The target was a DUF29 domain-containing protein from Cyanophyceae.

Target sequence: DLDNLDLDNLIEELESLGRNDLNKVRSLLRQIIIHILLLEYCQEEHDRNYRHWQGEIIAFRDDLNNSLTNTLKNKLVQELAHIYNVAVKVVVQKTGLASNLFPDNCPYSLEQLFDDNWYPQK

The starting binder was a nanobody, numbered sequentially along its chain: EVQLVESGGGLVQAGGSLRLSCVASGIDLENNTMAWYRQPPGNERDWVATILHKHTGYADSVKGRFTVSRDNAKNTLYLQMNSLEPEDTATYYCWDENNDIWGQGTLVTVSS

This is the structural model for those sequences.
């Protein structure tokens, strides 16, 4: 019975893999936003901090861009506002900065966030 | 139905070591950003460590002493704490950043 395929089991496995891929790209995008916010708003004056955060952004962008599909990009478009709001919460928790220092809406486009060469201006 | 359960806390002398565990149910531990926070008595929660895949980050106060890791087969997050100091006394919580879900916490007391 070499050609039998349990379609229900295959569908469940494909759906699980799709959920895992989406969770991965959500997590990576949020980390990129967190570190971009640190660069833009947490201008503590150590060259080491800027270099460290830029290095983290490079690593997260590499993993994100290797994981993206057009379907996942479209889902991130829909979720960017929520991902940004959580990123601000994390930055506030890590730094103690006042939450009202951060824009209510994400000031970055996905094109900027995905771009290996883009960083916020000081 | 997402749940995180911490364990492994207890009383330990300064200079000692302890490993905390956080067992996850209904969570994609591998692909979610997971973190440890701690709440010293009478204080607010402080960030300790974060892990996403091979990426880890640590608060300055614990760098070199604490290591976050996970075992995806057991769906368990770990915090290895070495060279403990009395200032590390706190309730330690694991956090699923993606779902905004906290565990119940596990108390660590470091005596001098």
């Amino acid at each position: 019975d070499l050609d039998n395929l349990d379609l229900d089991n295959l569908i469940e496995e494909l759906e699980s893999l799709g959920r895992n891929d989406l969770n991965k790209v959500r997590s990576l995008l949020r980390q990129i936003i967190i570190h971009i916010l640190l660069l833009e708003y947490c201008q503590e004056e150590h060259d080491r901090n800027y270099r460290h955060w830029q290095g983290e952004i490079i690593a997260f962008r590499d993993d994100l861009n290797n994981s993206l599909t057009n379907t996942l990009k479209n889902k991130l478009v829909q979720e960017l506002a929520h991902i940004y709001n959580v990123a601000v919460k994390v930055v506030v928790q890590k730094t103690g900065l006042a939450s009202n220092l951060f824009p209510d809406n994400c000031p970055y486009s996905l094109e900027q966030l995905f771009d290996d060469n883009w960083y916020p201006q000081k | 139905e997402v749940q995180l359960v911490e364990s492994g806390g207890g009383l330990v002398q300064a200079g000692g070591s302890l490993r905390l565990s956080c067992v996850a149910s209904g969570i994609d531990l591998e692909n979610n950003t997971m973190a440890w926070y701690r709440q010293p008595p009478g204080n607010e929660r402080d960030w300790v460590a974060t892990i996403l895949h091979k990426h880890t980050g640590y608060a300055d106060s614990v760098k070199g002493r604490f290591t976050v890791s996970r075992d995806n087969a057991k769906n368990t997050l770990y915090l290895q704490m070495n060279s403990l100091e009395p200032e590390d006394t706190a309730t330690y919580y694991c956090w699923d950043e993606n779902n905004d879900i906290w565990g119940q916490g596990t108390l660590v007391t470091v005596s001098s």

No laboratory measurement was made: a structure prediction model supplied the complexes, and its confidence in each interface decided whether a swap counted as a gain or a loss.

### Round 1: L52R

Under the L52R variant, in CDR2 of the binder, interaction with the target was predicted to be strongly disfavoured, so the starting design stayed as the reference. L52 had packed against S27 and L28 of the target. R52 could not be placed with confidence, so there were no new contacts to read. A likely reason is that a long, charged side chain was a poor substitute for a greasy one beside L28.

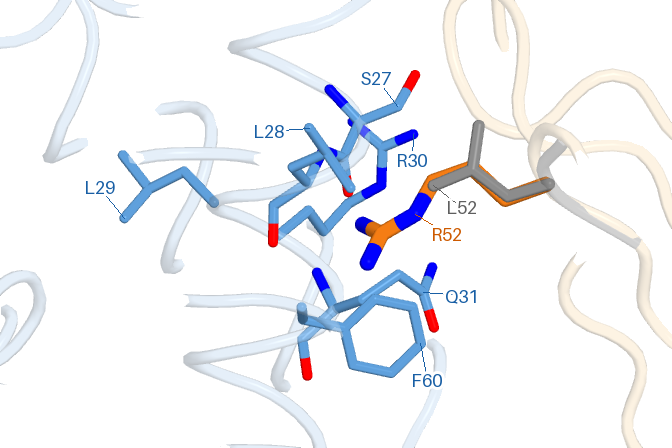
Binder swap L52R laid onto the reference's pose, with the old side chain in gray, the new one in orange and target residues including S27, L28 and F60 in blue. Each close-up shows one of several predicted models, with close polar atoms joined by dashes; the text goes by what most predictions agree on, which may be fewer bonds.

### Round 2: D28W

Scored the D28W variant, in CDR1; the predicted verdict was beneficial, and it became the new reference. D28 had hydrogen-bonded to N23 of the target. W28 gave that up and made only slight contact with S16. Nearby, the binder's N31 picked up hydrogen bonds to N20, both to its side chain and to its backbone. Those new bonds may have contributed to the gain, since the tryptophan's own contacts did not explain it.

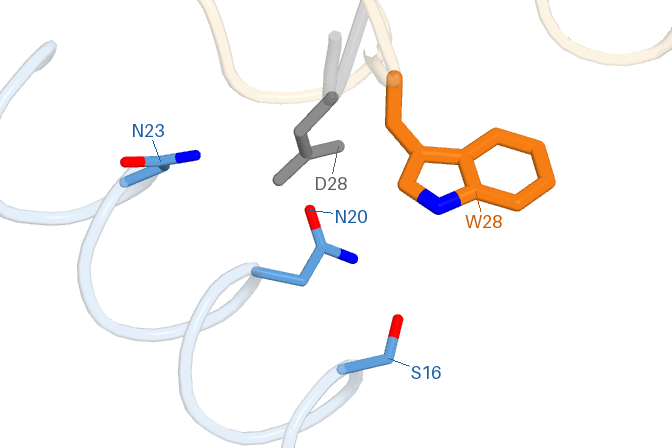
Binder swap D28W, shown with target residues S16, N20 and N23.

### Round 3: N32R

The N32R variant, also in CDR1, showed much poorer predicted binding, and the reference was kept. N32 had hydrogen-bonded to the target's N23. The model gave no trustworthy position for R32. The swap put a larger, positively charged side chain where a small neutral one had been, and the target's own K24 follows directly after N23, so crowding or like-charge repulsion may have played a part.

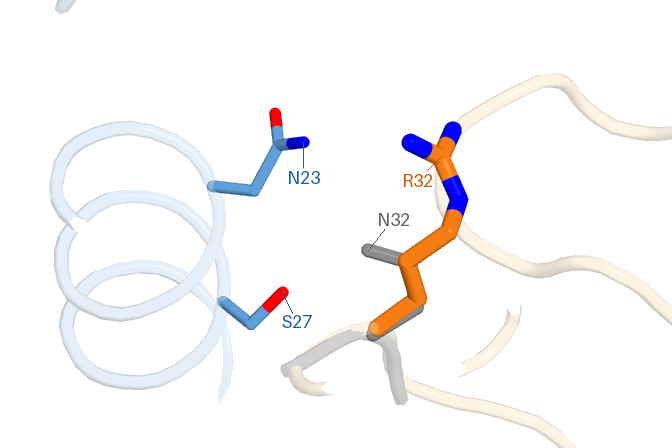
Binder swap N32R, shown with target residues N23 and S27.

### Round 4: E97D

Under the E97D variant, in CDR3, interaction with the target was predicted to be strongly disfavoured, and the reference did not change. E97 had formed a salt bridge with the target's R30, hydrogen-bonded to Q31 and packed on R30 and V90. D97 carried the same negative charge on a side chain one carbon shorter, but its placement was too uncertain to interpret. Loss of charge could not be the cause, and the contacts offered no other explanation.

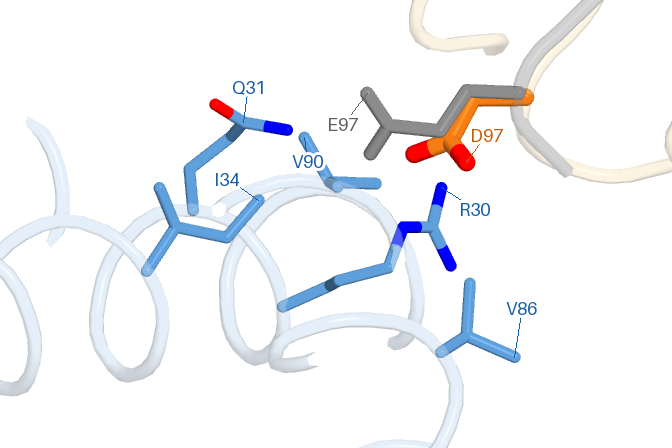
Binder swap E97D laid onto the reference's pose, with target residues R30, Q31, I34, V86 and V90.

### Round 5: T50D/H53L

Scored the T50D/H53L variant, a pair in CDR2; the predicted verdict was beneficial, and both swaps were carried forward. T50 had made only marginal contact with the target's K94, whereas D50 formed a salt bridge with it. H53 had packed on K24; L53 kept that contact and added L28. N31 lost its hydrogen bond to the N20 side chain but held the one to the N20 backbone. Opposite charges at K94 and a greasy contact at L28 both made chemical sense, but the round could not divide the credit.

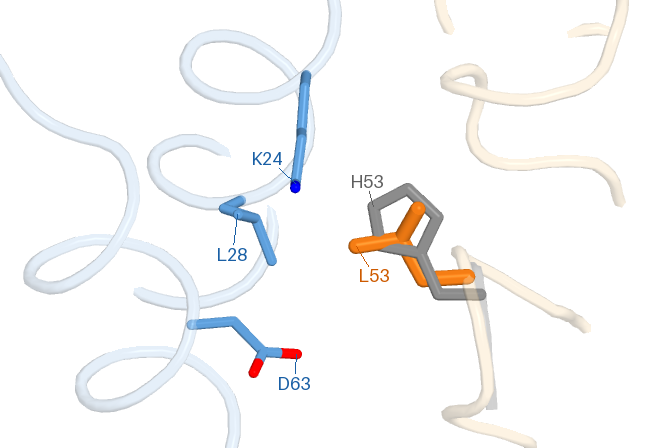
Binder swap H53L from the T50D/H53L pair, shown with target residues K24, L28 and D63.

### Round 6: T33N/L52V

The T33N/L52V variant, joining CDR1 and CDR2, showed much poorer predicted binding, and the reference was kept. T33 had hydrogen-bonded to the target's Q31, and L52 had packed on S27 and L28. Neither replacement was confidently placed. Valine is smaller than leucine and may have filled the space by L28 less well, but with two swaps made together the fault could not be assigned to either.

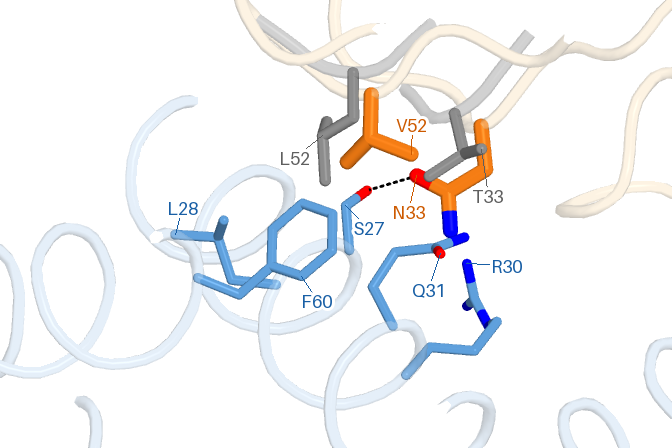
Binder swaps T33N and L52V, shown with target residues S27, L28, R30, Q31 and F60.

### Round 7: L52F/E97M

Under the L52F/E97M variant, interaction with the target was predicted to be strongly disfavoured, and the reference stayed. F52 kept the packing on S27 and L28 and added the target's F60. M97 still packed on R30 and V90 but lost the salt bridge to R30 and the hydrogen bond to Q31. Elsewhere, W95 gained packing on V86, while T33 lost its bond to Q31 and L53 lost K24 and L28. Removing the negative charge facing R30 was a plausible cost, though the pair was never separated.

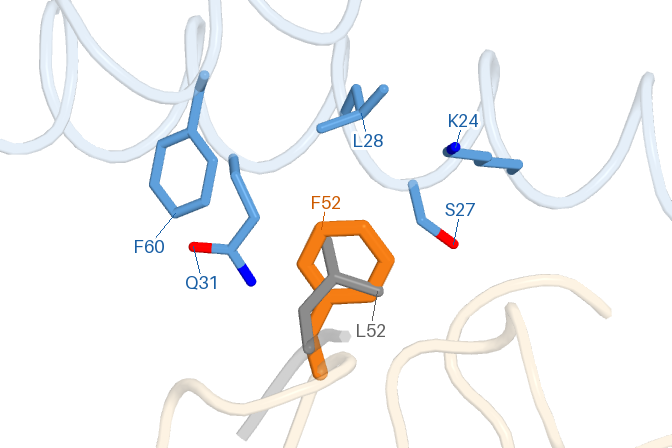
Binder swap L52F from the L52F/E97M pair, shown with target residues K24, S27, L28, Q31 and F60.

### Round 8: N98Y

Scored the N98Y variant, in CDR3; the predicted verdict was strongly detrimental, and the reference was unchanged. N98 had hydrogen-bonded to three target residues, N23, S27 and R30. Y98 made none of those bonds and instead packed on R26, R30 and H82. The bulky ring's new packing probably did not repay the lost polar contacts.

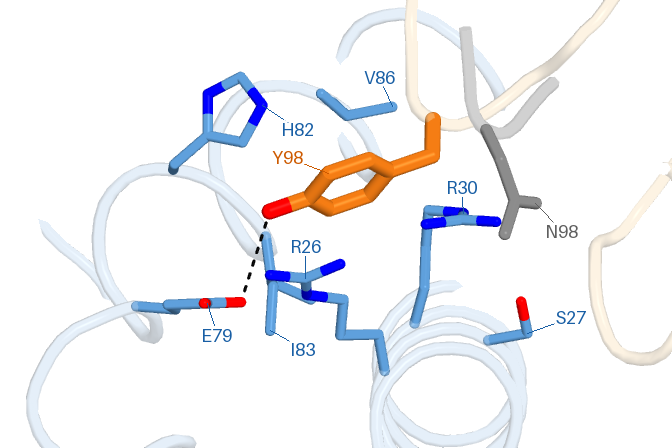
Binder swap N98Y, shown with target residues including R26, S27, R30 and H82.

### Round 9: N98W

The N98W variant showed poorer predicted binding, a plain loss rather than a large one, and the reference was kept. Like the tyrosine, W98 gave up the hydrogen bonds to N23, S27 and R30. It packed on R26, R30, H82 and I83 of the target. The same inference applied: a large aromatic side chain took the place of a small polar one whose bonds it did not replace.

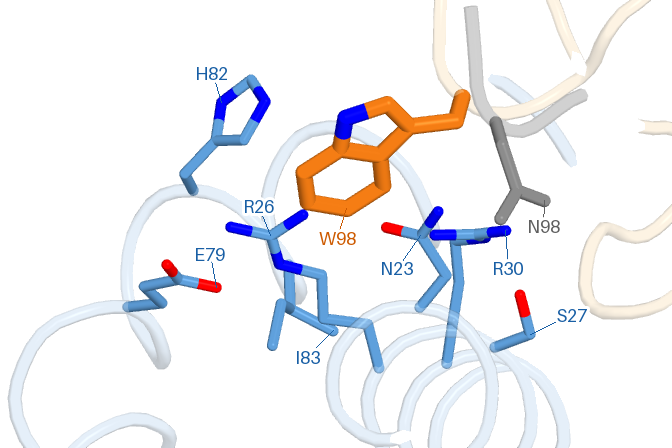
Binder swap N98W, shown with target residues including N23, R26, R30, H82 and I83.

### Round 10: N31L

Under the N31L variant, in CDR1, interaction with the target was predicted to be strongly disfavoured, and the reference stayed. N31's side chain had hydrogen-bonded to the backbone of the target's N20 and packed on N23 and K24, while its own backbone bonded to S27. L31 kept the backbone bond and packed on N20, but lost the rest. A greasy side chain cannot form the hydrogen bond that asparagine made, which probably counted against it.

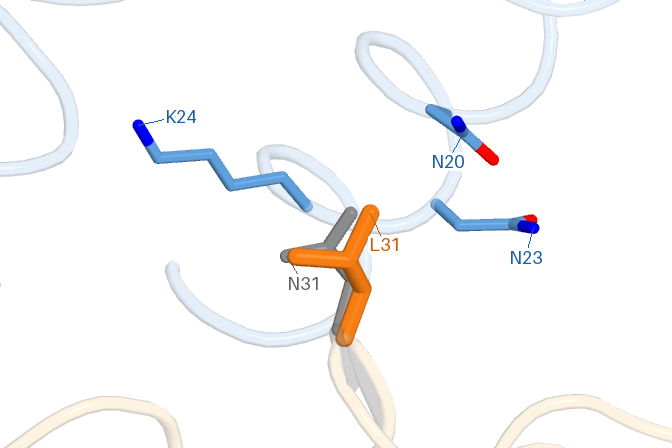
Binder swap N31L, shown with target residues N20, N23 and K24.

### Round 11: N31I

Scored the N31I variant; the predicted verdict was detrimental, less severely than for leucine, and the reference was unchanged. I31 packed on the target's N20, N23 and K24 and retained the backbone hydrogen bond to S27. What went missing was the side chain's bond to the N20 backbone. With the packing largely intact, that missing polar contact was the likeliest cost.

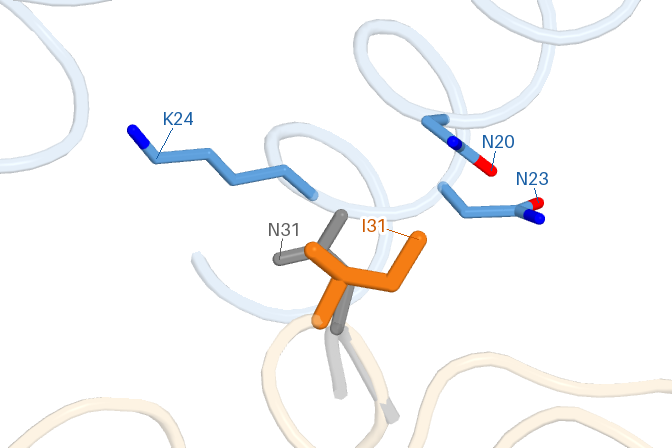
Binder swap N31I, shown with target residues N20, N23 and K24.

### Round 12: E97D

The E97D variant, tried again now that D50 and L53 were in place, showed better predicted binding and became the new reference. D97 kept the salt bridge and packing with the target's R30, added a hydrogen bond to S27 and a backbone hydrogen bond to R30, and gave up Q31 and V90. Around it, W28 packed on N20, W95 reached V86, and the backbone bond to S27 passed from N31 to T33. The shorter acid apparently suited this version of the interface, although the contacts did not show why it had failed in the earlier one.

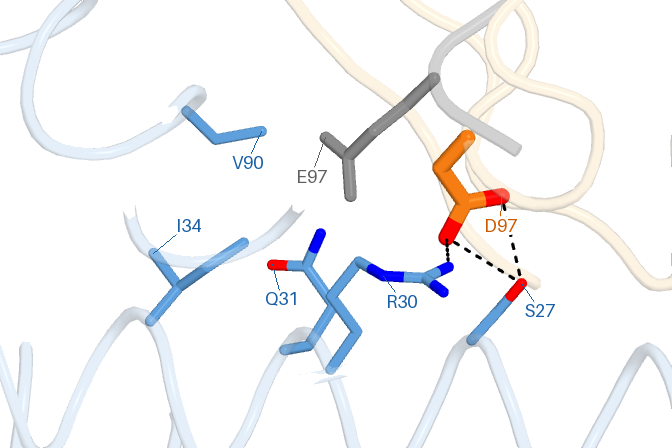
Binder swap E97D, shown with target residues S27, R30, Q31, I34 and V90.

### Round 13: D97F

Under the D97F variant, interaction with the target was predicted to be strongly disfavoured, and the reference stayed. F97 packed on the target's I34 and V90 but lost every contact D97 had made with S27 and R30, including the salt bridge. Y37 also lost its hydrogen bond to Q93. An uncharged ring could not pair with R30, and its greasy contacts seemingly did not compensate.

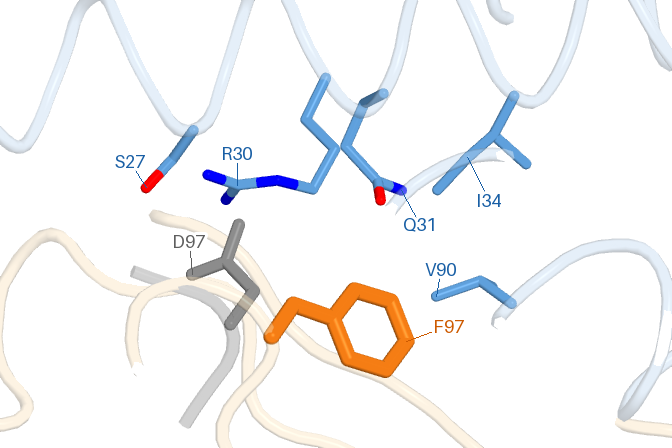
Binder swap D97F, shown with target residues S27, R30, Q31, I34 and V90.

### Round 14: D50N/D97P

Scored the D50N/D97P variant; the predicted verdict was strongly detrimental, and the reference was unchanged. D50 had formed a salt bridge with the target's K94, and D97 another with R30. Neither new residue had a dependable position. Both swaps removed a negative charge opposite a positive one, which may explain the loss, but their separate shares remained unknown.

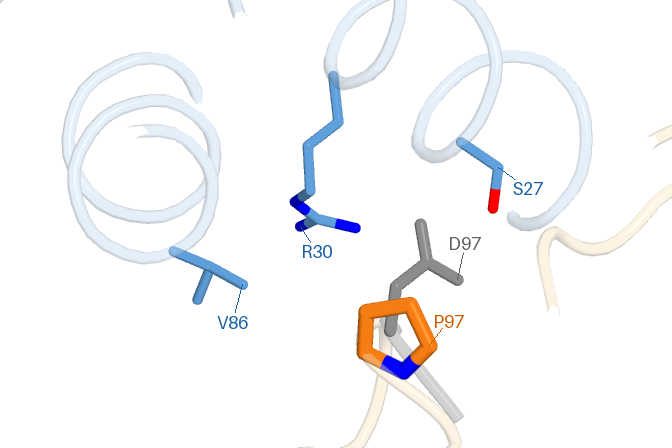
Binder swap D97P from the D50N/D97P pair, laid onto the reference's pose with target residues S27, R30 and V86.

### Round 15: W28Y

The W28Y variant showed essentially unchanged predicted binding, so W28 was retained in the reference. Y28 packed on the target's N20, just as W28 had. The two aromatic side chains probably did the same job here.

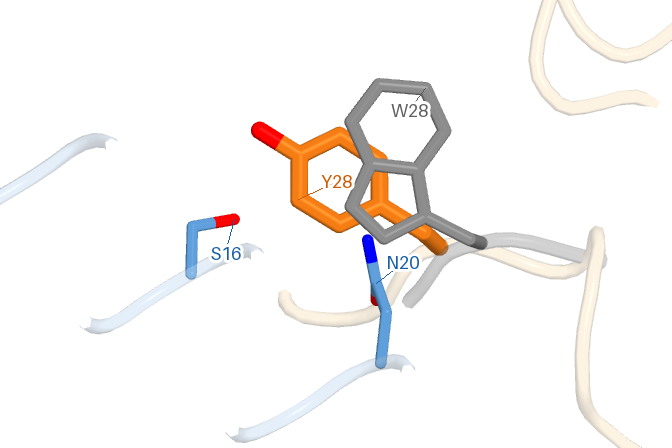
Binder swap W28Y, shown with target residues S16 and N20.

### Round 16: N98Y

Under the N98Y variant, repeated with D97 now present, interaction with the target was predicted to be strongly disfavoured, and the reference stayed. N98 had hydrogen-bonded to the N23 backbone, S27 and R30, and packed on N23 and R26. Y98 kept only R26, through packing and a new hydrogen bond, and W28 lost N20. One polar contact from a larger side chain probably could not replace the set asparagine had made.

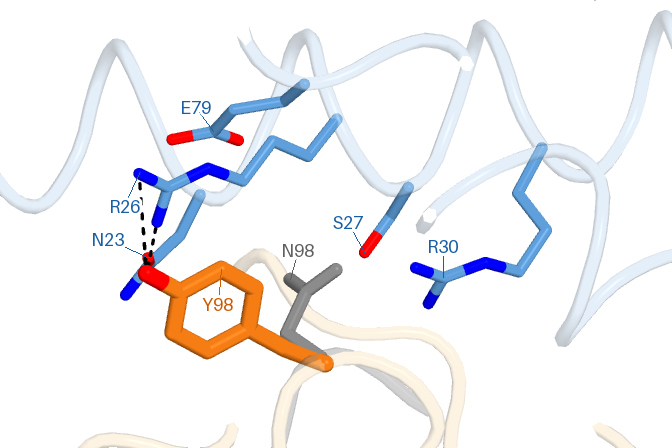
Binder swap N98Y, shown with target residues N23, R26, S27, R30 and E79.

### Round 17: T33R

Scored the T33R variant; the predicted verdict was strongly detrimental, and the reference was unchanged. T33 had hydrogen-bonded to the target's Q31, and its backbone to S27. R33 was left without a reliable position. Arginine is much larger than threonine and positively charged, so poor fit was a reasonable suspicion, though no contacts were available to test it.

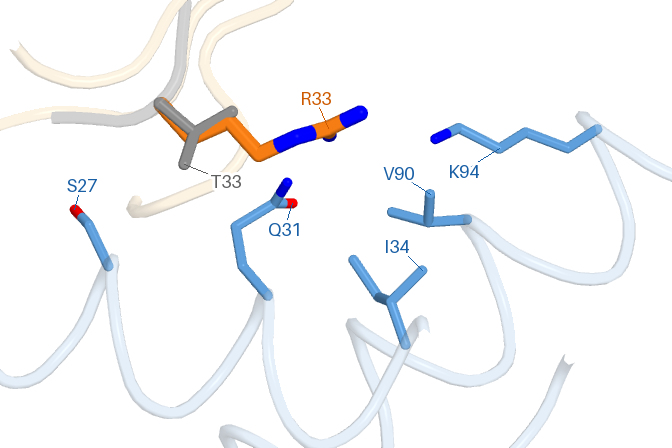
Binder swap T33R, shown with target residues S27, Q31, I34, V90 and K94.

### Round 18: D97Q

The D97Q variant showed poorer predicted binding, and the reference was kept. Q97 packed on the target's R30 and V90 but lost the salt bridge to R30 and the hydrogen bonds to S27 and R30. L52 also lost its packing on F60, and W28 its packing on N20. Glutamine is polar but uncharged, so the missing charge was a likely part of the cost.

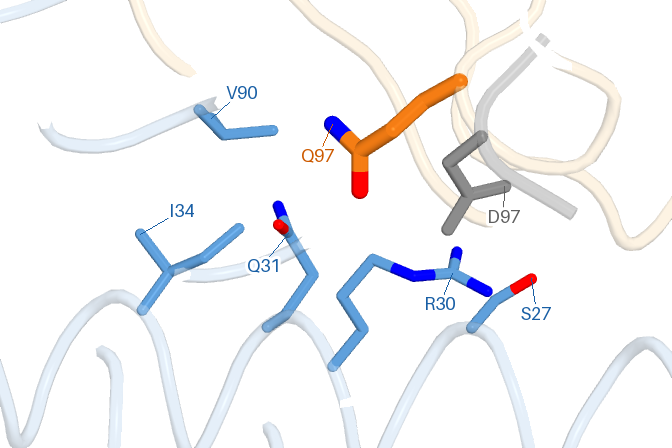
Binder swap D97Q, shown with target residues S27, R30, Q31, I34 and V90.

### Round 19: N98D

Under the N98D variant, interaction with the target was predicted to be strongly disfavoured, and the reference stayed. D98 kept a hydrogen bond to the target's S27 and gained a salt bridge with R30, but lost N23 and R26. W28 lost N20, and Y37 its bond to Q93. The added charge evidently did not make up for these losses in the model, perhaps because D97 already paired with R30.

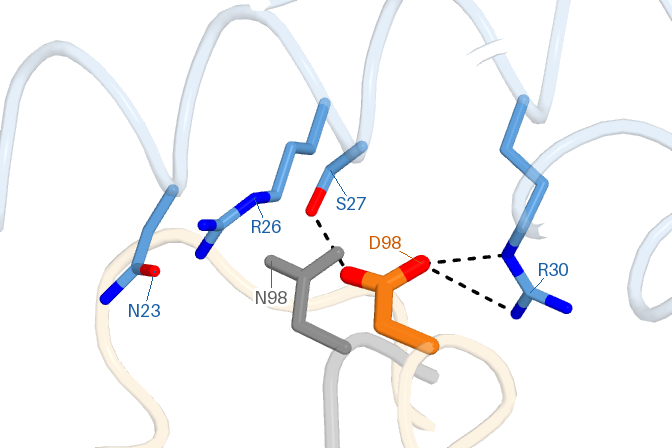
Binder swap N98D, shown with target residues N23, R26, S27 and R30.

### The overall best

The best design was the reference set in round 12, carrying D28W/T50D/H53L/E97D. Its predicted binding was far better than that of the starting nanobody, with a confidently modelled interface.

Final sequence: EVQLVESGGGLVQAGGSLRLSCVASGIWLENNTMAWYRQPPGNERDWVADILLKHTGYADSVKGRFTVSRDNAKNTLYLQMNSLEPEDTATYYCWDDNNDIWGQGTLVTVSS

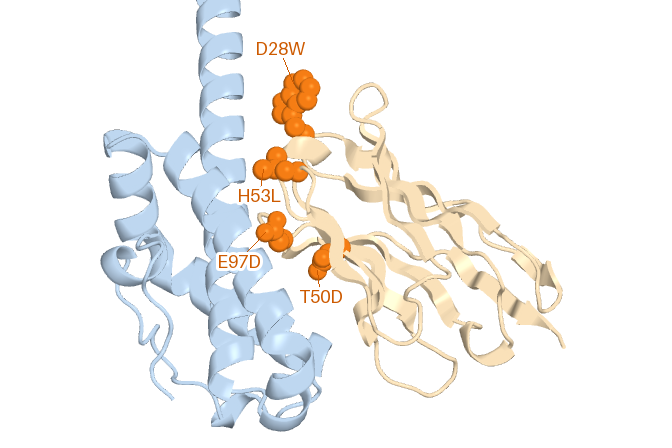
The whole final complex, with the target in pale blue, the binder in pale orange and the side chains that differ from the start as orange spheres.

### What this target wants from a binder

The predictions favoured a binder that answers the target's positive charges with acids and keeps small polar side chains where they hydrogen-bond. At position 97, that meant an acid facing R30. Aspartate was preferred once D50 and L53 were present, but not before, so the choice between the two acids depended on context. Phenylalanine and glutamine lost out there on their own, and methionine and proline did so within pairs.

Asparagine was favoured at 98, where it reached N23, S27 and R30; tyrosine, tryptophan and even aspartate were all predicted to be worse. Asparagine was also favoured at 31, over leucine and isoleucine. In CDR2, leucine at 52 suited the patch formed by S27, L28 and F60. Arginine failed there alone, while valine and phenylalanine failed only in company, so they are less firmly excluded. D50, facing K94, and L53, near K24 and L28, gained as a pair and are best kept together. An aromatic at 28 was favoured, with tryptophan and tyrosine interchangeable.

Arginine was the swap to avoid at 32, 33 and 52. T33 is worth keeping for its bonds to S27 and Q31. W47, H55, W95 and D100 also touched the target in the final model, on K94, on A59, F60 and D63, on V86 and V90, and on K89 respectively. They were never varied, so keeping them is a cautious default, not a tested lesson.